The target, a nitroreductase from the Terrabacteria group: MELQEAMNIRKSVRSYTGEQISREQLDSILTAAYEAPIGMGKYDSIHFTIITNPELLKEIDANAAKFFGNPSMHPLYGAPMLIVISSNSEGNVASANVGFILQNMSLAAVEEGIGHCDIYGAIAALSQDKALLGKLNIPDGFTPLGALAVGKTTEVYTKREIPAGHKYVINEIQ

The starting binder, a nanobody: DVQLQASGGGSVQAGGSLRLSCVASQNIDANSPMGWYRQVPGSQRERVALIIGDYISYAGSVEGRFTISRDNAKNSIYLQMNNLKPEDSAVYYCRARAGGYYWGQGTQVTVSS

Predicted complex (target, then binder):
């Protein structure tokens, strides 16, 4: 798959069948994660927690729904896998590293024809519940900063319409 | 672990048509990345067409003459090849992406002038 093809069709998926991806597909996503740029080469500042346990995923989902004030919502969208990214670093560089990792994994998911969605709100909610957070067995000194929901979907990848012209405000100094 | 079986190759005169079929032994879904490739002896395989969901891309040399399609109920993709030229002669392979690339056995297409 050409890079521009993957970037064109990539979308956040919010409807999952519950069917699990293969180990080989997960390995492709993790390879993309390892290839992401990490500020100052601090690869030891990142920890991955891969959750496929259905009961734990339901607890995280329900905790997020409670945190958002709507117990009927499903902030994990029924995804059968959550890849949690934790850092022992703080500040804007740690957040940027997580963003780079999530985007690399997202493009690898598109190449595999599987759904993906960046998850921040449910991770923020998880951080407010020490008992639930403890079930992830994240190493001391690491804090979860984001996650990727991953799984098979009935949503269909299509050619995305690219907005005409630039949407950004640009200032050039010549 | 996807097994692919390609069929529908054969000999045809220039200007003729052929339809290739590729069936997967395992369940594939609408977003499963699949495609057709071709190889002339001594060359690398070249991508002819890609389908993923509703996204379709063709090689420039076949655009307007070839059509890829998917039938998810039959776990199959197809390549309709119209207005065939001698330069379309090759072994045609189907491919799937499922945690790695899986290739079908080739089917020979021979176009005589």
């Amino acid at each position: 798959m050409e890079l521009q093809e993957a970037m064109n069709i990539r979308k956040s998926v919010r409807s999952y069948t519950g069917e699990q991806i293969s180990r080989e597909q997960l390995d492709s996503i993790l390879t993309a994660a390892y290839e992401a740029p990490i500020g100052m080469g601090k690869y030891d500042s990142i920890h991955f927690t891969i959750i496929t346990n259905p009961e734990l995923l339901k607890e995280i989902d329900a905790n997020a729904a409670k945190f958002f004030g709507n117990p009927s919502m499903h902030p994990l969208y029924g995804a059968p896998m959550l890849i949690v990214i934790s850092s022992n670093s703080e500040g804007n560089v740690a957040s940027a590293n997580v963003g780079f990792i999530l985007q690399n994994m997202s493009l690898a998911a598109v190449e595999e024809g599987i759904g993906h969605c960046d998850i921040y709100g449910a991770i923020a909610a998880l951080s407010q519940d020490k008992a639930l957070l403890g079930k992830l067995n994240i190493p001391d000194g690491f804090t979860p900063l984001g996650a990727l929901a991953v799984g098979k979907t009935t949503e269909v990848y299509t050619k995305r319409e690219i907005p005409a012209g630039h949407k950004y405000v640009i200032n050039e100094i010549q | 672990d996807v097994q692919l079986q390609a069929s529908g190759g054969g000999s045809v005169q220039a200007g003729g048509s052929l339809r290739l079929s590729c069936v997967a032994s395992q369940n594939i879904d609408a977003n499963s990345p699949m495609g057709w490739y071709r190889q002339v002896p001594g060359s690398q395989r070249e991508r002819v067409a890609l389908i993923i969901g509703d996204y379709i891309s063709y090689a420039g040399s076949v655009e307007g003459r070839f059509t890829i399609s998917r039938d998810n109920a039959k776990n199959s993709i197809y390549l309709q090849m119209n207005n065939l030229k001698p330069e379309d002669s090759a072994v045609y392979y189907c491919r799937a992406r499922a945690g790695g690339y899986y290739w079908g056995q080739g089917t020979q297409v021979t176009v005589s002038s």

The site combines helical target residues, including E5, I9, S28, E111 and E112, with the loop from K152 to K159. All effects on binding described here, like the structures, are computed predictions rather than laboratory measurements. Numbering is sequential along each chain, not by an antibody scheme. Mutations are always in the binder and are made on the baseline, the best design so far.

## Design 1

Problem: Binder P33, in CDR1, rests against target E112 and G113. Should I expect P33→G to boost binding?

Solution: No, expect a steep decline. The binder can no longer be placed with confidence, probably because glycine gives up both the packing surface and the rigidity of the proline ring.

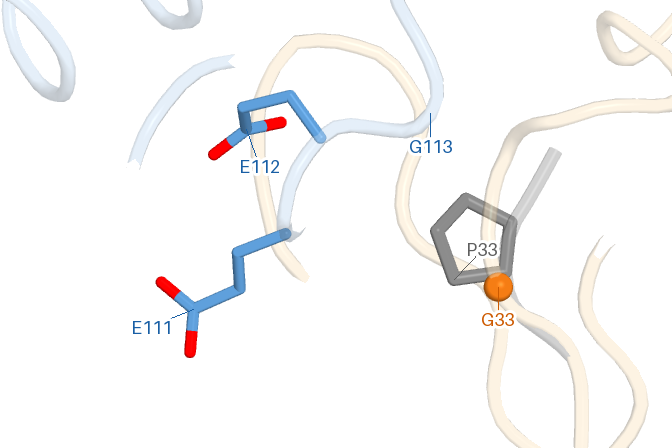
P33→G, with the old side chain gray, the new residue orange, and target E111, E112 and G113 blue. The close-ups each come from a single predicted structure, whose polar contacts are dashed; the description keeps to bonds found in a majority of the models.

## Design 2

Problem: In CDR2, binder D54 lies along target V156 to T158. In CDR3, R97 engages target S28, E111 and E112, and the G99 backbone hydrogen-bonds to E112. Do D54→N, R97→S and G99→R together give a predicted gain of affinity?

Solution: No, predicted affinity falls sharply, and no reliable complex emerges. An arginine at 99 apparently cannot stand in for R97, though any of the three mutations could be responsible.

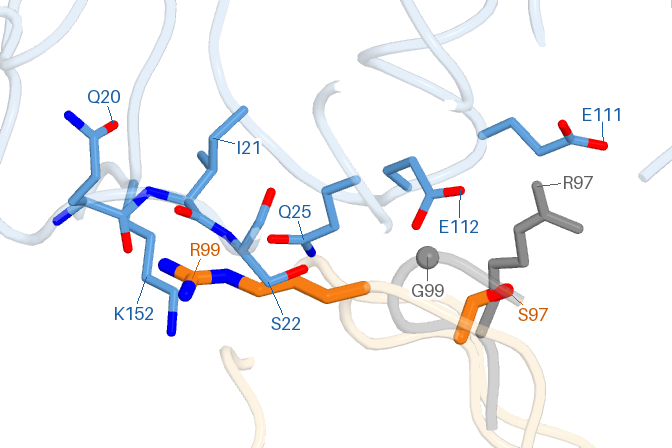
R97→S and G99→R near target Q25, E111 and E112.

## Design 3

Problem: Binder R97 forms salt bridges with target E111 and E112, packs against both, and hydrogen-bonds to S28. Does R97→G weaken the modelled interaction?

Solution: Yes, the modelled interaction weakens greatly, leaving the binder's position uncertain. The likely cause is the loss of a long, positive side chain that complements neighbouring glutamates.

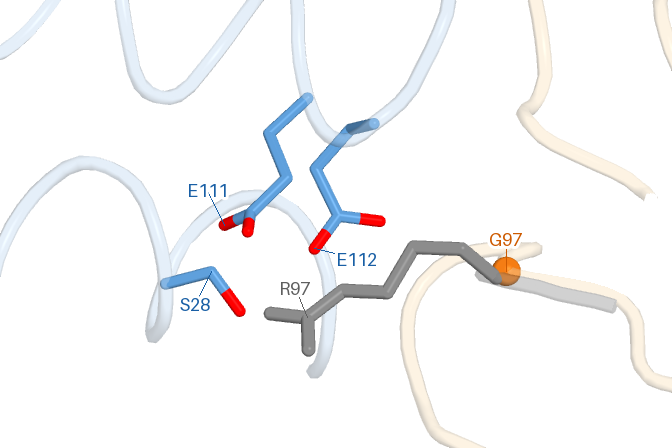
R97→G beside target S28, E111 and E112.

## Design 4

Problem: Binder G53, in CDR2, only grazes target V156 and Y157. Would the G53→E variant be expected to bind less well than the baseline?

Solution: Yes, it is predicted to bind far less well, with no dependable placement. Such light contacts do not explain this; the binder's turn may need glycine's small size or unusual backbone angles.

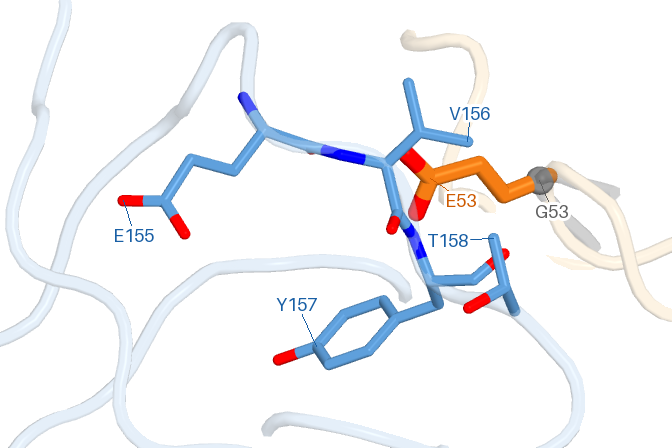
G53→E alongside target E155 to T158.

## Design 5

Problem: Binder G99 hydrogen-bonds to target E112 through its backbone. Should I expect G99→N to boost binding?

Solution: No, expect a large drop, with new contacts too uncertain to describe. Asparagine has the same backbone groups, but its side chain may crowd the target or bend CDR3 out of position.

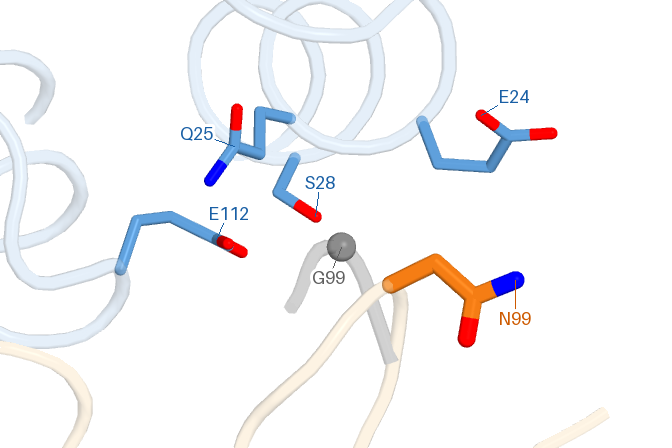
G99→N with target E24, Q25, S28 and E112.

## Design 6

Problem: Binder N31, in CDR1, contacts target G113, E155 and Y157. Binder I52, in CDR2, meets target M1 and I9, while G99 bonds to target E112. Is combining N31→R, I52→F and G99→A predicted to raise affinity?

Solution: No, computed affinity is much lower, and the binder finds no convincing fit. All three side chains grow, so crowding is plausible, but their effects cannot be separated here.

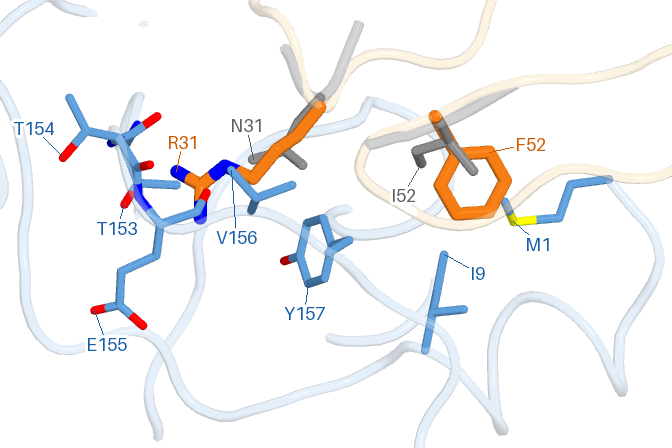
N31→R and I52→F near target M1, I9, E155 and Y157.

## Design 7

Problem: Binder P33 sits against target G113 and the acidic E112. Does P33→K weaken the predicted interaction?

Solution: Yes, the predicted interaction is far weaker, with no clear binding geometry. Since glycine also fares badly, proline's compact, rigid ring seems to matter more than a chance to pair charges.

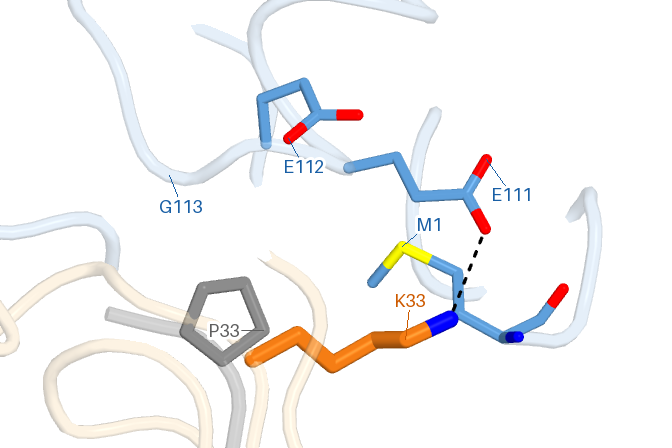
P33→K among target M1, E111, E112 and G113.

## Design 8

Problem: Binder R97 and G99 both hold target E112, and A98 between them brushes target E24, Q25 and E112. Would a variant with R97→K, A98→F and G99→W be predicted to bind less well than the baseline?

Solution: Yes, predicted binding is much poorer, and the docking is unreliable. Lysine keeps the charge but lacks arginine's broad hydrogen-bonding tip, and the aromatic rings may not fit.

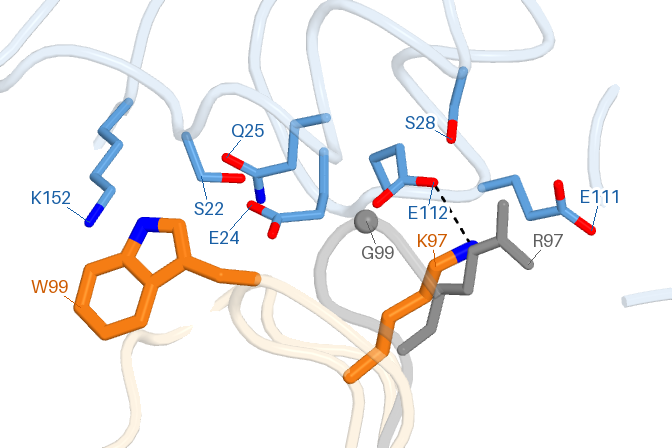
R97→K and G99→W facing target Q25, S28, E111 and E112.

## Design 9

Problem: Binder D29, in CDR1, lightly touches target K152. Binder A98 skims target E24, Q25 and E112, and G99 bonds to that same E112. Should I expect D29→L, A98→S and G99→N to boost binding?

Solution: No, expect a severe decline. No trustworthy arrangement appears. G99→N is damaging alone and could account for this, so little is learned about the other two.

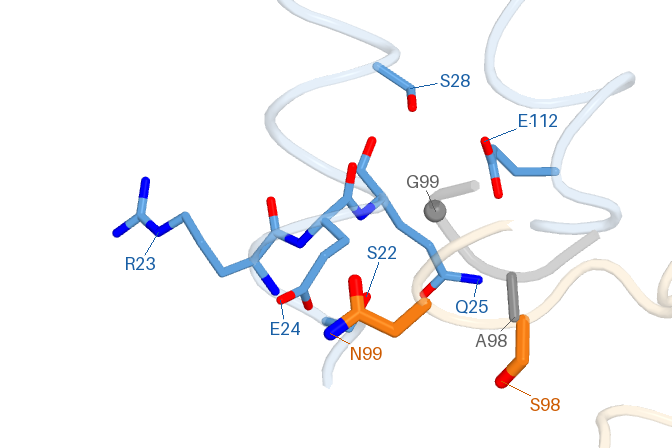
A98→S and G99→N near target E24, Q25 and E112.

## Design 10

Problem: Binder D29 and G53 make glancing contact with the target loop, at K152 and at V156 and Y157 respectively, while binder G99 bonds to target E112. Are D29→W, G53→I and G99→T a predicted gain-of-affinity combination?

Solution: No, they greatly reduce predicted affinity and leave the complex ill-defined. Two glycines become branched residues that restrict the backbone, which may distort both loops; the tryptophan's part is unknown.

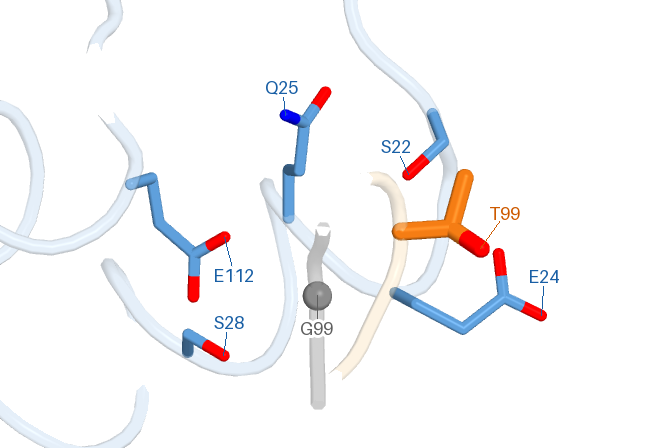
G99→T beside target E24, Q25, S28 and E112.

## Design 11

Problem: Binder Y55, in CDR2, lies against target E5, I9 and K159 and hydrogen-bonds to E5. Does Y55→K weaken the computed interaction?

Solution: Yes, the computed interaction weakens drastically, and the binder's orientation is unresolved. Lysine could in principle pair with target E5, but it probably covers I9 poorly and may repel K159.

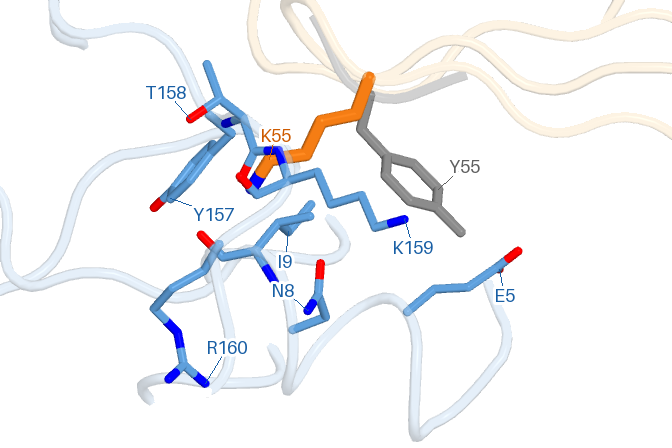
Y55→K with target E5, I9 and K159.

## Design 12

Problem: Binder N31 hydrogen-bonds to the backbone of target E155 and Y157. Binder G53 and D54 border the same loop at V156 to T158. Would N31→Y, G53→L and D54→F leave predicted binding below the baseline?

Solution: Yes, predicted binding is far below it, without a credible fit. Close approach to the target backbone likely suits small residues, although no single bulky replacement can be blamed.

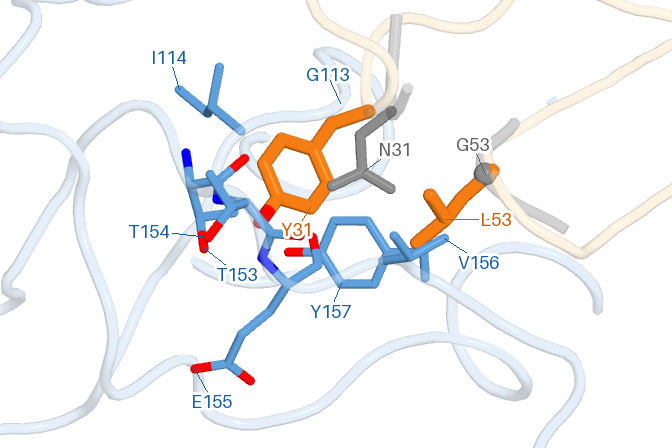
N31→Y and G53→L near target G113, E155, V156 and Y157.

## Design 13

Problem: Binder D54 packs against target V156 and T158 and shares a backbone-to-backbone hydrogen bond with Y157. Should I expect D54→E to boost binding?

Solution: Yes, a boost is predicted, and E54 joins the baseline. It keeps the same packing and hydrogen bond, so the contacts do not explain the gain. Perhaps the extra methylene fits more snugly against target V156 and T158 while preserving the negative charge.

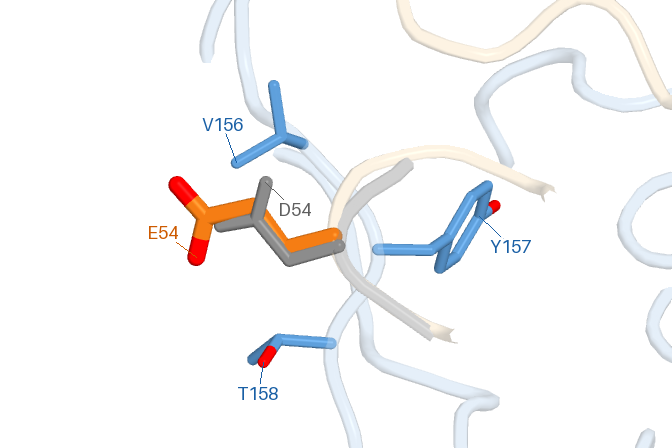
D54→E beside target V156, Y157 and T158.

## Design 14

Problem: Binder I52 nestles against the hydrophobic target residues M1 and I9. Is I52→F a predicted gain-of-affinity mutation?

Solution: No, it cuts predicted affinity heavily, and no well-defined complex results. Both residues are hydrophobic, so shape is the likely issue: a broad, flat ring may not fit where isoleucine does.

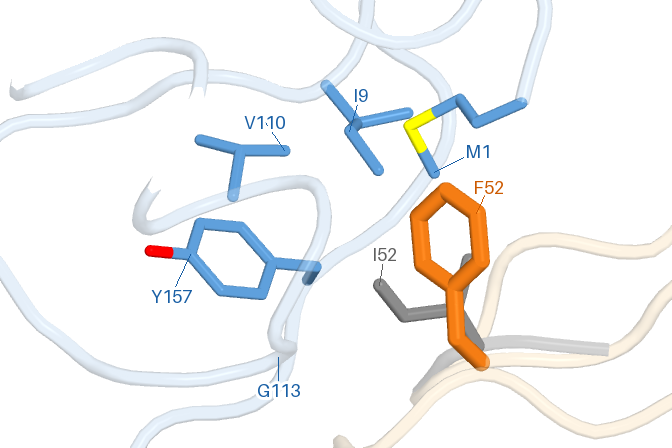
I52→F among target M1, I9, V110 and Y157.

## Design 15

Problem: Binder N31 bonds to the target backbone at E155 and Y157, P33 leans on target E112 and G113, and G99 bonds to E112. Do N31→L, P33→Y and G99→N weaken the modelled interaction?

Solution: Yes, the modelled interaction is much weaker and its geometry doubtful. Leucine cannot make side-chain hydrogen bonds, but losing P33 or introducing N99 might be enough, judging by the single mutations.

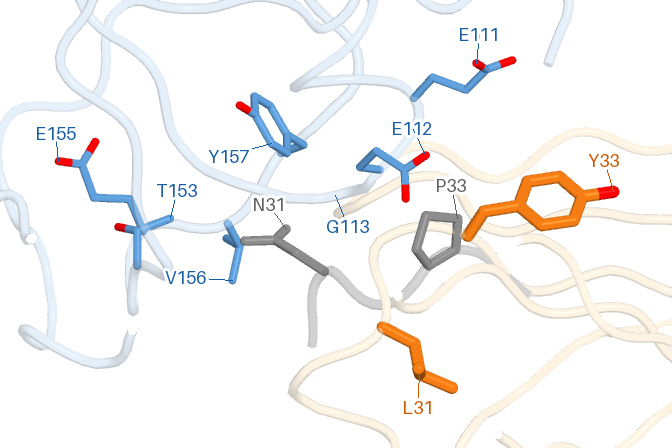
N31→L and P33→Y near target E112, G113, E155 and Y157.

## Design 16

Problem: Binder E54 rests on target V156 and T158, with its backbone bonded to Y157. Would the E54→K variant be expected to bind less well than the baseline?

Solution: Yes, expect it to bind far less well; it cannot be positioned reliably. Since both acids are accommodated, charge reversal is a plausible cause, perhaps through repulsion from target K159, though neither acid shows a salt bridge.

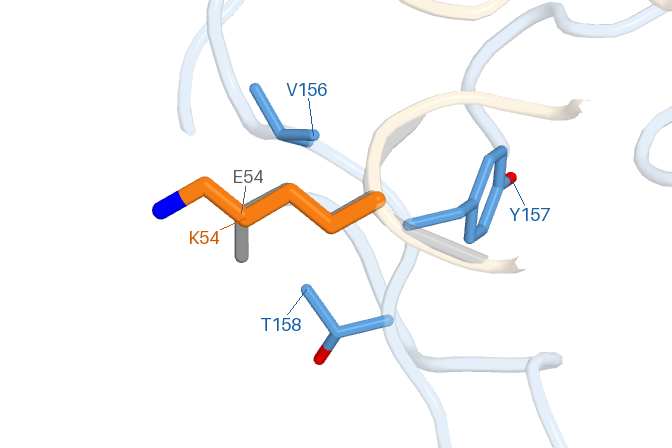
E54→K alongside target V156, Y157 and T158.

## Design 17

Problem: Binder A30, in CDR1, just reaches target V156. Binder S57, in CDR2, hydrogen-bonds to target E5, and A98 grazes target E24, Q25 and E112. Should I expect A30→I, S57→K and A98→L to boost binding?

Solution: Yes, expect a boost; all three enter the baseline. I30 now packs against target V156, while L98 keeps alanine's faint contacts. K57 only brushes target E5, which loses its hydrogen bonds to both binder position 57 and Y55. The added hydrophobic packing, and possibly lysine's attraction to E5, may outweigh those losses, but no mutation can be credited individually.

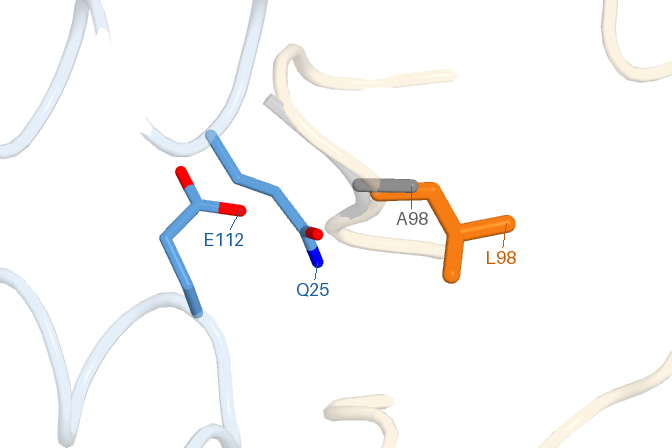
A98→L near target Q25 and E112.

## What this target wants

The best design overall carries A30→I, D54→E, S57→K and A98→L: DVQLQASGGGSVQAGGSLRLSCVASQNIDINSPMGWYRQVPGSQRERVALIIGEYIKYAGSVEGRFTISRDNAKNSIYLQMNNLKPEDSAVYYCRARLGGYYWGQGTQVTVSS

It is predicted to bind better than the starting nanobody, with moderate confidence in the interface. In this complex, binder D29 also forms a salt bridge with target K152, and binder I52 extends its packing to target Y157.

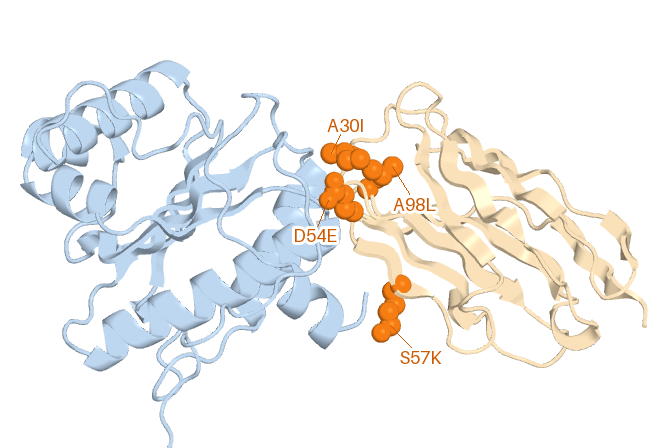
The whole final complex, with the target pale blue, the binder pale orange and the mutated side chains as orange spheres.

The predictions favor positive and hydrogen-bonding partners for the target's helical glutamates: binder R97, Y101 and the G99 backbone at target E111 and E112, and framework R47 at target E5. They also favor closely fitted packing, from the binder's rigid P33, branched I52 and aromatic Y55.

Along the target loop, they favor glycine at binder position 53 and an acid at 54, preferably glutamate. Binder N31 supplies an amide for the target backbone, though it is never varied alone, and R47 and Y101 are untested. Hydrophobic I30 and L98 with positive K57 are supported only as a set.

The predictions argue against removing R97, P33 or Y55, adding bulk at G53 or G99, putting phenylalanine at 52, or reversing the charge at 54.